A nanobody against a DUF5625 domain-containing protein

The target was a DUF5625 domain-containing protein from Pseudomonadota, possibly represented by only one of its domains. Its site lay mainly across β-strands, with loops at the edges.

Target sequence: MASAVVLLGVAWQLACSDSSQVPEVLASASLPMARAGASARIDFTVTQAHLATRRRLMVALDFPQTQDGKLEDSLLQQDVPVALDVVLVQNGQLIAIPIQDYRALLEPSRGRANSDVVNLHLYGHDGSTSSGVLAGFYPPQAGHYTATVRTIQDQPRFAGIRTTVKIVPFYNTGE

Starting nanobody sequence: DVQLVESGGGLVQPGGSLRLSCAASESLASINAMAWYRQGPGEQRELVAVIFSGGFTIYADSVKGRFTISRDNAKNMVYLLMSNLRPEDTAVYYCNRSNNAPWGQGTQVTVSS

Here is the predicted structure of the unmutated complex.
Amino acid sequence: MASAVVLLGVAWQLACSDSSQVPEVLASASLPMARAGASARIDFTVTQAHLATRRRLMVALDFPQTQDGKLEDSLLQQDVPVALDVVLVQNGQLIAIPIQDYRALLEPSRGRANSDVVNLHLYGHDGSTSSGVLAGFYPPQAGHYTATVRTIQDQPRFAGIRTTVKIVPFYNTGE
Amino acid sequence: DVQLVESGGGLVQPGGSLRLSCAASESLASINAMAWYRQGPGEQRELVAVIFSGGFTIYADSVKGRFTISRDNAKNMVYLLMSNLRPEDTAVYYCNRSNNAPWGQGTQVTVSS
């Protein structure tokens, strides 16, 4: 009747890390979205470790999830145009980085290359934060990058809403 | 479609200066980044200077400290002030809003003694 009790699980339970780790944010900046002519400069470094993952980077825009969801719904239905440029500085050379709008990021066969105007599209939300996507790109090299984002159209639906542009790894979540 | 017309190139001795001009067909105030590129004989076109909205600039190391990019929104112009010119600066110079075609005719700069 006596079974051997193996006490291997206690350290396992205490040592388990949360598998829902937040992706590393490479950099972020505030960008007010309500009026045309606002801009943000985002300097970031792509490491060899990131390059080894072969993962795209995403230019995302976060804002607090709205109570009525109307802003989120409108980002699924209406274009919100934004100007975006990304430049790599590597070994004294400048490289303009081709960017992929959200359609190209999500469906590469439909992609558009080399556009300095992209559209904000809802990417997801988690009950407190809504995340939009502007664009993605493949970093061709490790080095120093500058992303510059500029609003080009008044968007009064963003009035009073704090919005943050960020550079993050892109994960295909298996939608 | 933005049309861009480059001018101001010429023949200059080493150590000399030139100012290149780029006239845009659309208002520069709506354009996030303007850039100068150059293409030497038998070479690929390279980006040498970028000016963003708000005036932030980035330069290739080969021209840093010698070239200055600027913009004049009132005149709808982008400039490249080139000083202390060297023979390796010999190229056709182009402006563009991004790596987005089409390209203009460019303006030839020749640095030769």

All structures and binding outcomes described here were computed, and none was measured. Residues are numbered sequentially along each chain, without an antibody numbering scheme.

At the start, the binder's first hypervariable loop, CDR1, lay against target Ala83, Asp85, Thr148 and Arg150. CDR2 reached across Arg41, Val87, Leu94, Thr146, Thr148 and Arg150, and CDR3 met Asp116. The binder's framework touched target Gly92, Leu94 and Ala96. This design was the first running best.

After p.Ile58Arg, the binder was predicted to bind far more loosely. Ile58 in CDR2 had rested against target Val87, Leu94 and Thr146, whereas the variant could not be placed reliably. A long, charged side chain probably suited this largely nonpolar patch poorly.

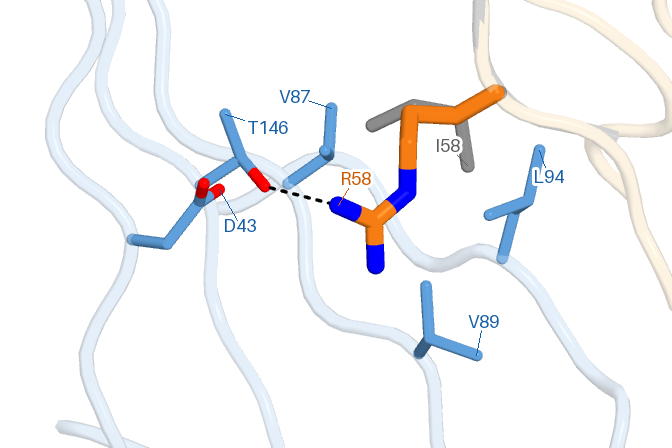
The p.Ile58Arg edit, with the old side chain in gray, the new one in orange, and target residues including Val87, Leu94 and Thr146 in blue. Each close-up shows one of several predicted models, with close polar atoms joined by dashes; the text goes by what most predictions agree on, which may be fewer bonds.

Once p.Phe52Ser was introduced, the nanobody became a much weaker binder in the prediction. The CDR2 ring had covered target Thr148, and with serine no dependable binding geometry emerged. Losing the ring's broad nonpolar surface was the likely cost.

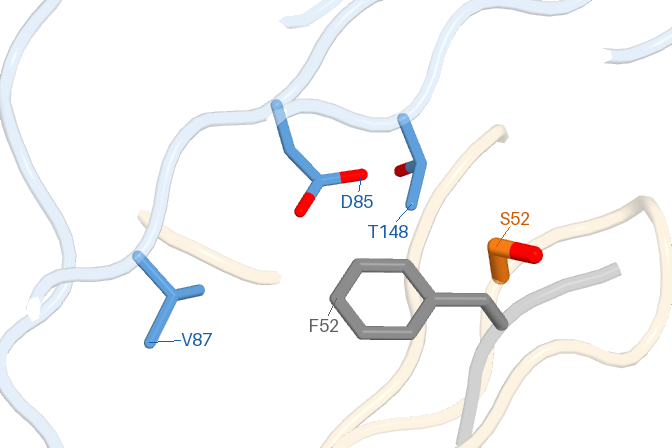
The p.Phe52Ser edit beside target Asp85, Val87 and Thr148.

In comparison to the running best, the binder carrying p.Ile58Gly showed a large loss of predicted affinity. Its placement was uncertain, but glycine offered no side chain for target Val87, Leu94 and Thr146, and may also have loosened the binder's backbone.

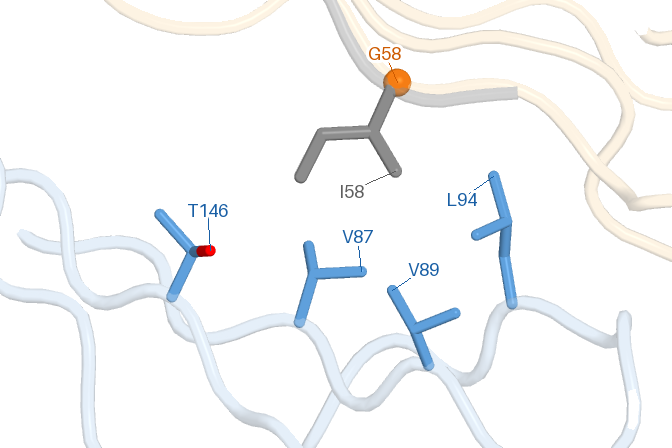
The p.Ile58Gly variant overlaid on the earlier pose, with target Val87, Leu94 and Thr146.

Against the target, the p.Asn32Arg variant was predicted to perform far worse than the running best. Asn32 in CDR1 had hydrogen-bonded to target Asp85 and the Thr148 backbone while nestling against Ala83 and Arg150. The variant had no trustworthy pose. Although arginine can pair with aspartate, it may have been too long to reproduce those bonds.

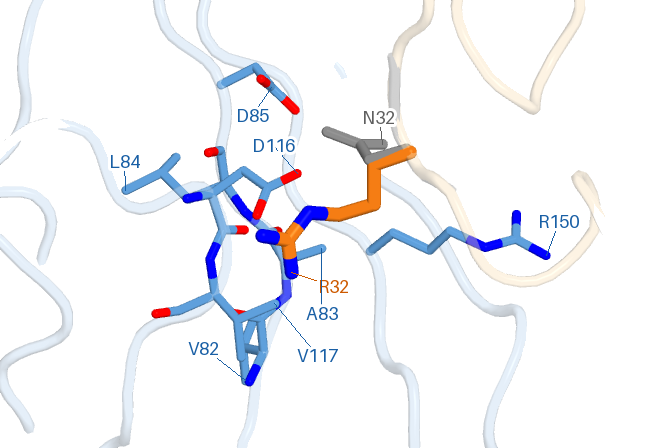
The p.Asn32Arg variant overlaid on the earlier pose, with target Ala83, Asp85, Asp116 and Arg150.

For the p.Ala33Val variant, the modelled interface bound far worse. Ala33 in CDR1 had sat directly against target Asp85. A branched side chain plausibly crowded that spot, though the variant's geometry was too uncertain to show it.

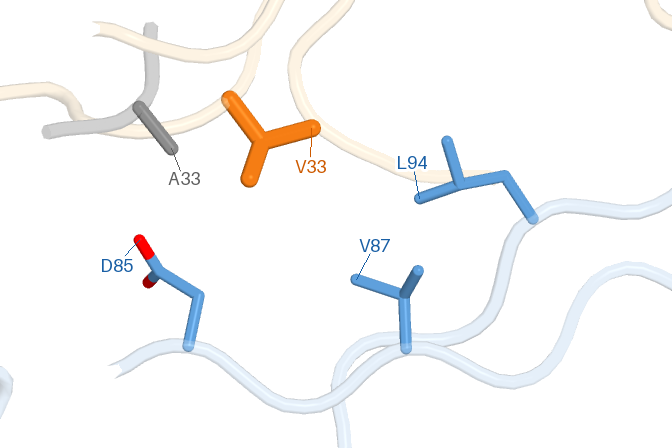
The p.Ala33Val edit near target Asp85, Val87 and Leu94.

With p.Phe56Trp + p.Arg97Val + p.Ser98Lys, the computed affinity fell sharply. In CDR2, Phe56 had lain on target Arg41 and Thr146; tryptophan kept Arg41 but traded Thr146 for Ser39, Ala40 and Thr148. In CDR3, valine gave up the salt bridge from Arg97 to target Asp116, which Lys98 only grazed. Binder Asn99 gained contact with target Asn114, while binder Leu47 left target Ala96. The broken salt bridge was a plausible cause, but no edit was tested alone.

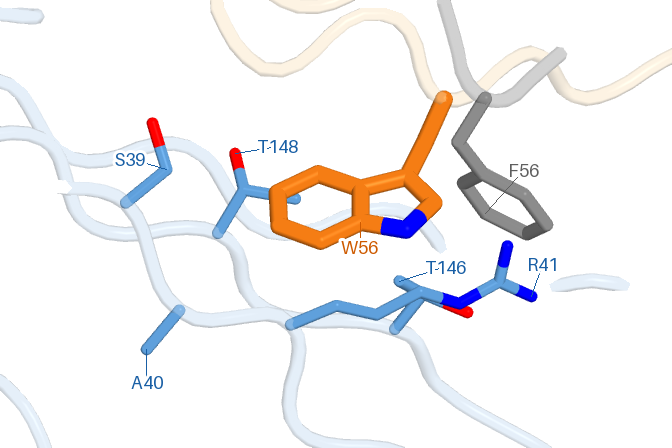
The p.Phe56Trp edit among target Ser39, Arg41, Thr146 and Thr148.

After p.Ser98Tyr, the binder was expected to bind much more loosely. Ser98 had only brushed target Asp85, so little direct contact was at stake. No reliable complex was obtained, and the rigid ring may simply not have fitted.

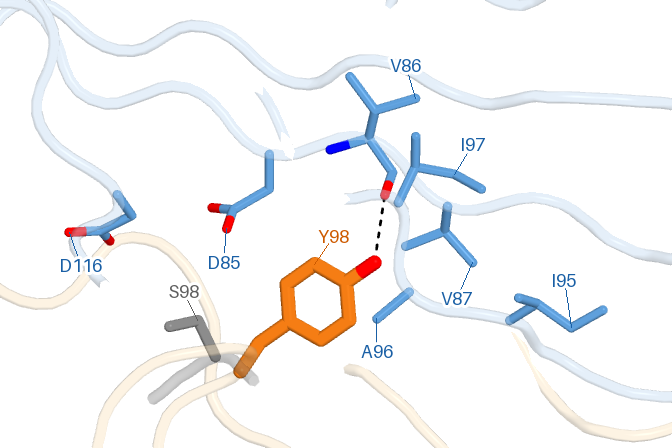
The p.Ser98Tyr edit near target Asp85, Val87, Ala96 and Asp116.

Once p.Phe56Tyr was introduced, the nanobody became a tighter binder in the prediction, and the edit was carried forward. The ring stayed on target Arg41, although contact with Thr146 was no longer evident. A hydroxyl may have suited the polar surroundings, but the contacts did not explain the gain.

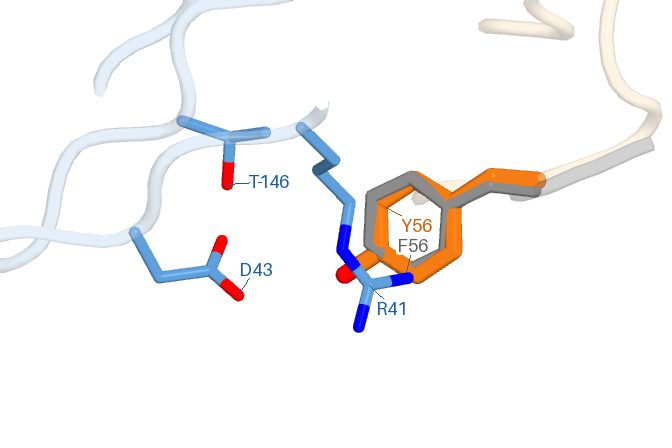
The p.Phe56Tyr edit beside target Arg41, Asp43 and Thr146.

In comparison to the running best, now bearing Tyr56, the binder carrying p.Asn32Ser showed a large loss of computed affinity. Serine still touched target Ala83 and hydrogen-bonded to Asp85, but lost the bond to the Thr148 backbone, perhaps for lack of reach. The backbone of binder Ala33 gained a bond to target Asp85, while binder Asn99 lost contact with target Asp116.

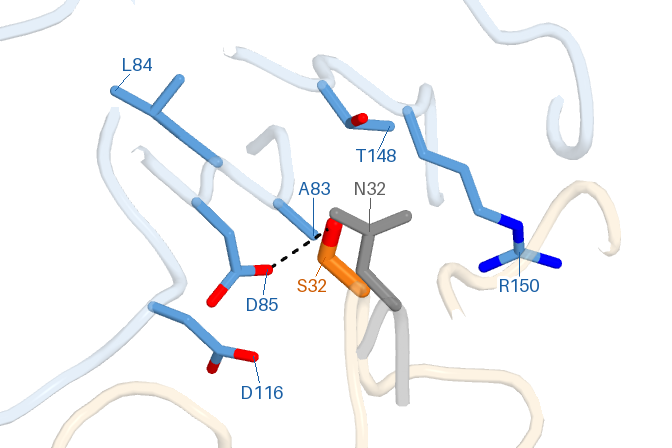
The p.Asn32Ser edit among target Ala83, Asp85 and Thr148.

Against the target, the p.Ala33Ser variant was predicted to perform worse than the running best. Simple packing against target Asp85 gave way to a hydrogen bond, and binder Asn99 again left target Asp116. The new bond may not have repaid the cost of stripping water from a hydroxyl.

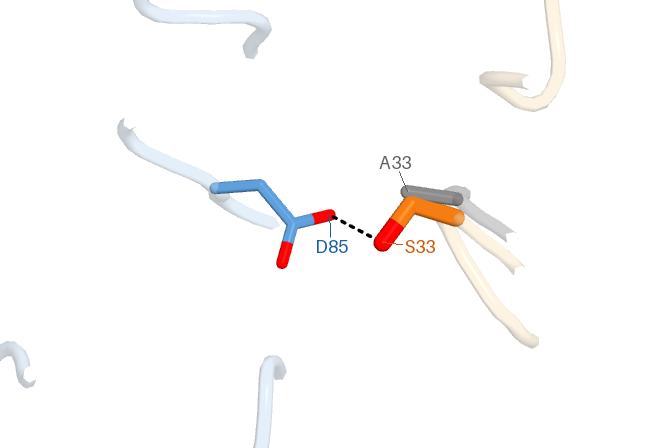
The p.Ala33Ser edit next to target Asp85.

For the p.Ser98Leu variant, the modelled interface bound better, and Leu98 joined Tyr56 in the running best. In the preceding design, Ser98 had hydrogen-bonded to target Asp85; leucine instead leaned on Asp85 and Ala96. Binder Asn99 exchanged its contact with target Asp116 for one with Ala96 and a hydrogen bond to the Ile97 backbone. A flexible aliphatic side chain apparently filled space that tyrosine could not use.

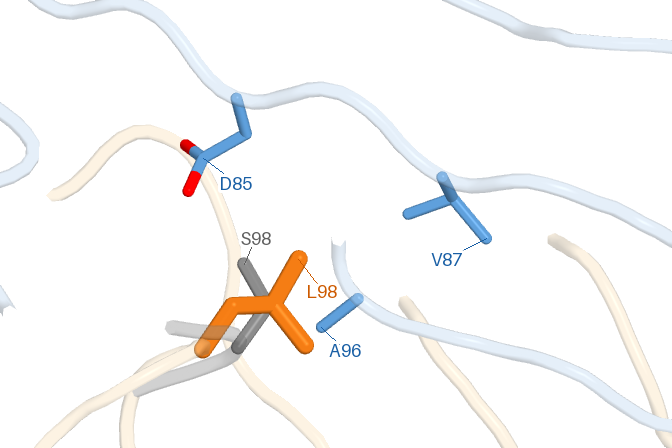
The p.Ser98Leu edit beside target Asp85, Val87 and Ala96.

With p.Tyr56Lys, the predicted affinity fell steeply. Tyrosine had rested on target Arg41, but lysine scarcely met it, and a new bond from the binder's Ser30 backbone to target Arg150 did not compensate. Replacing a ring with a positive charge beside arginine probably exchanged packing for repulsion.

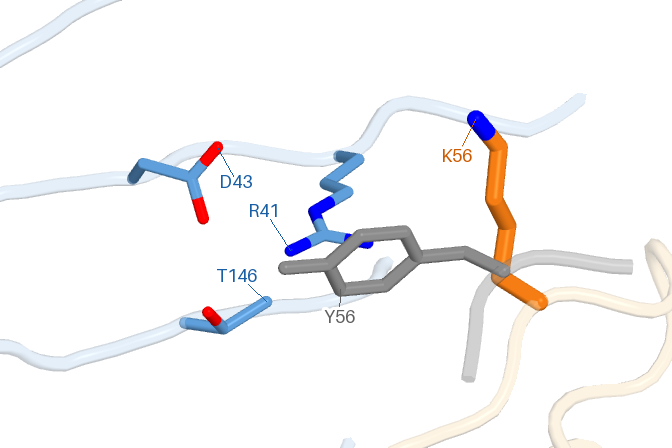
The p.Tyr56Lys edit beside target Arg41, Asp43 and Thr146.

After p.Ile58Gly, this time alongside Tyr56 and Leu98, the binder was again predicted to bind far more loosely. Packing against target Val87 and Leu94 dwindled to a faint touch on Leu94, supporting the inference that this patch needed nonpolar cover.

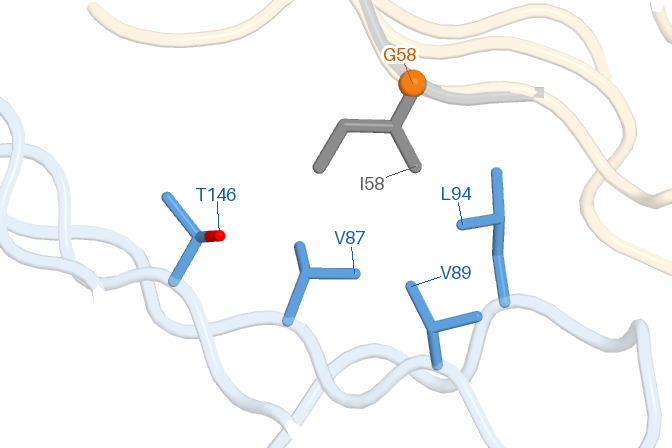
The p.Ile58Gly edit near target Val87, Val89 and Leu94.

Once p.Asn32Trp + p.Ser53Thr + p.Tyr56Leu was introduced, the nanobody became a far weaker binder in the model. Trp32 lay against target Asp116 and Val117, giving up the bonds to Asp85 and Thr148. In CDR2, Thr53 still touched target Arg150 but lacked serine's hydrogen bond, and Leu56 stayed on target Arg41. Binder Ile31 and Phe52 gained contact with target Ile152 and Val87, respectively. Added packing seemingly failed to replace polar bonds, though the edits' effects could not be separated.

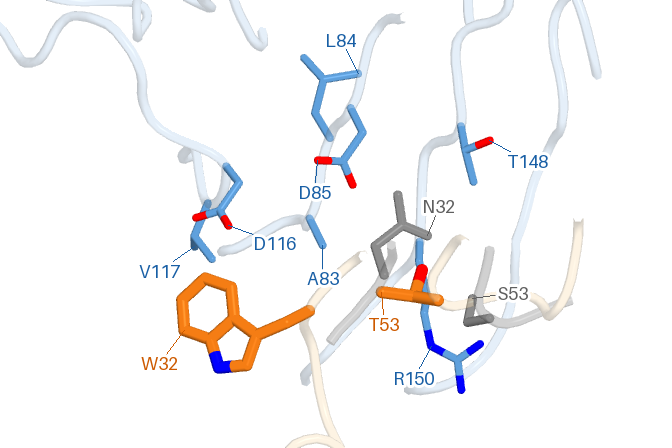
The p.Asn32Trp + p.Ser53Thr edits among target Asp85, Asp116, Val117 and Arg150.

In comparison to the running best, the binder carrying p.Asn32His + p.Ala33Ser + p.Asn100Arg showed a gain in predicted affinity, and all three edits were kept. His32 hydrogen-bonded to target Asp116 instead of Asp85 and Thr148, while Ser33 both touched and bonded to Asp85. In CDR3, Asn100 had hardly reached target Asn114. Arginine formed salt bridges with target Asp85 and Asp116, and hydrogen bonds to the Asn114 side chain and the Asn114 and Ser115 backbones. Binder Phe52 spread onto target Asp85, Val87 and Thr146, while binder Asn99 released target Ala96 and Ile97. Charge pairing offered a likely explanation, but no single edit could be credited, and Ser33 alone had been unfavorable in an earlier background.

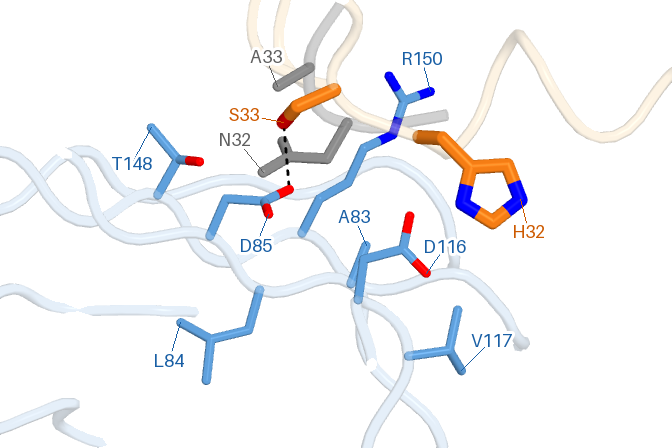
The p.Asn32His + p.Ala33Ser edits among target Asp85, Asp116 and Thr148.

Against the target, the p.Ile58Leu variant was predicted to perform on par with the running best, which retained Ile58. Leucine covered target Val87 and Leu94 as isoleucine had, suggesting that nonpolar bulk mattered more than the position of the branch.

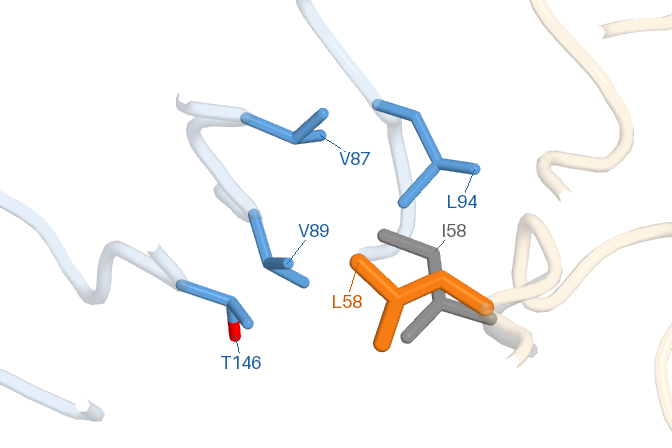
The p.Ile58Leu edit near target Val87, Val89 and Leu94.

The best design overall carried p.Asn32His + p.Ala33Ser + p.Phe56Tyr + p.Ser98Leu + p.Asn100Arg and was predicted to bind far better than the start. In its confidently modelled interface, binder Tyr56 also hydrogen-bonded to target Arg41 and touched Thr146.

Final nanobody sequence: DVQLVESGGGLVQPGGSLRLSCAASESLASIHSMAWYRQGPGEQRELVAVIFSGGYTIYADSVKGRFTISRDNAKNMVYLLMSNLRPEDTAVYYCNRLNRAPWGQGTQVTVSS

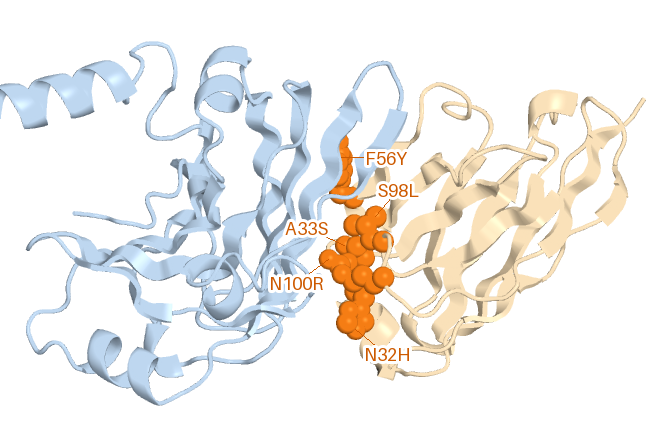
The final complex, with the target in pale blue, the binder in pale orange, and side chains that differ from the start as orange spheres.

The predictions favored a binder that covered the target's strands with nonpolar surface and met its aspartates with polar partners. In CDR2, this meant phenylalanine at 52 over target Val87 and Thr148, tyrosine at 56 against Arg41, and isoleucine or leucine at 58 on Val87 and Leu94. In CDR3, it meant leucine at 98 near target Ala96. Target Asp85 and Asp116 were best served by binder Arg97 together with His32, Ser33 and Arg100, the last three supported only as a set. As single edits, the predictions disfavored serine at 52, lysine at 56, glycine or arginine at 58, tyrosine at 98, arginine or serine at 32, and valine or serine at 33.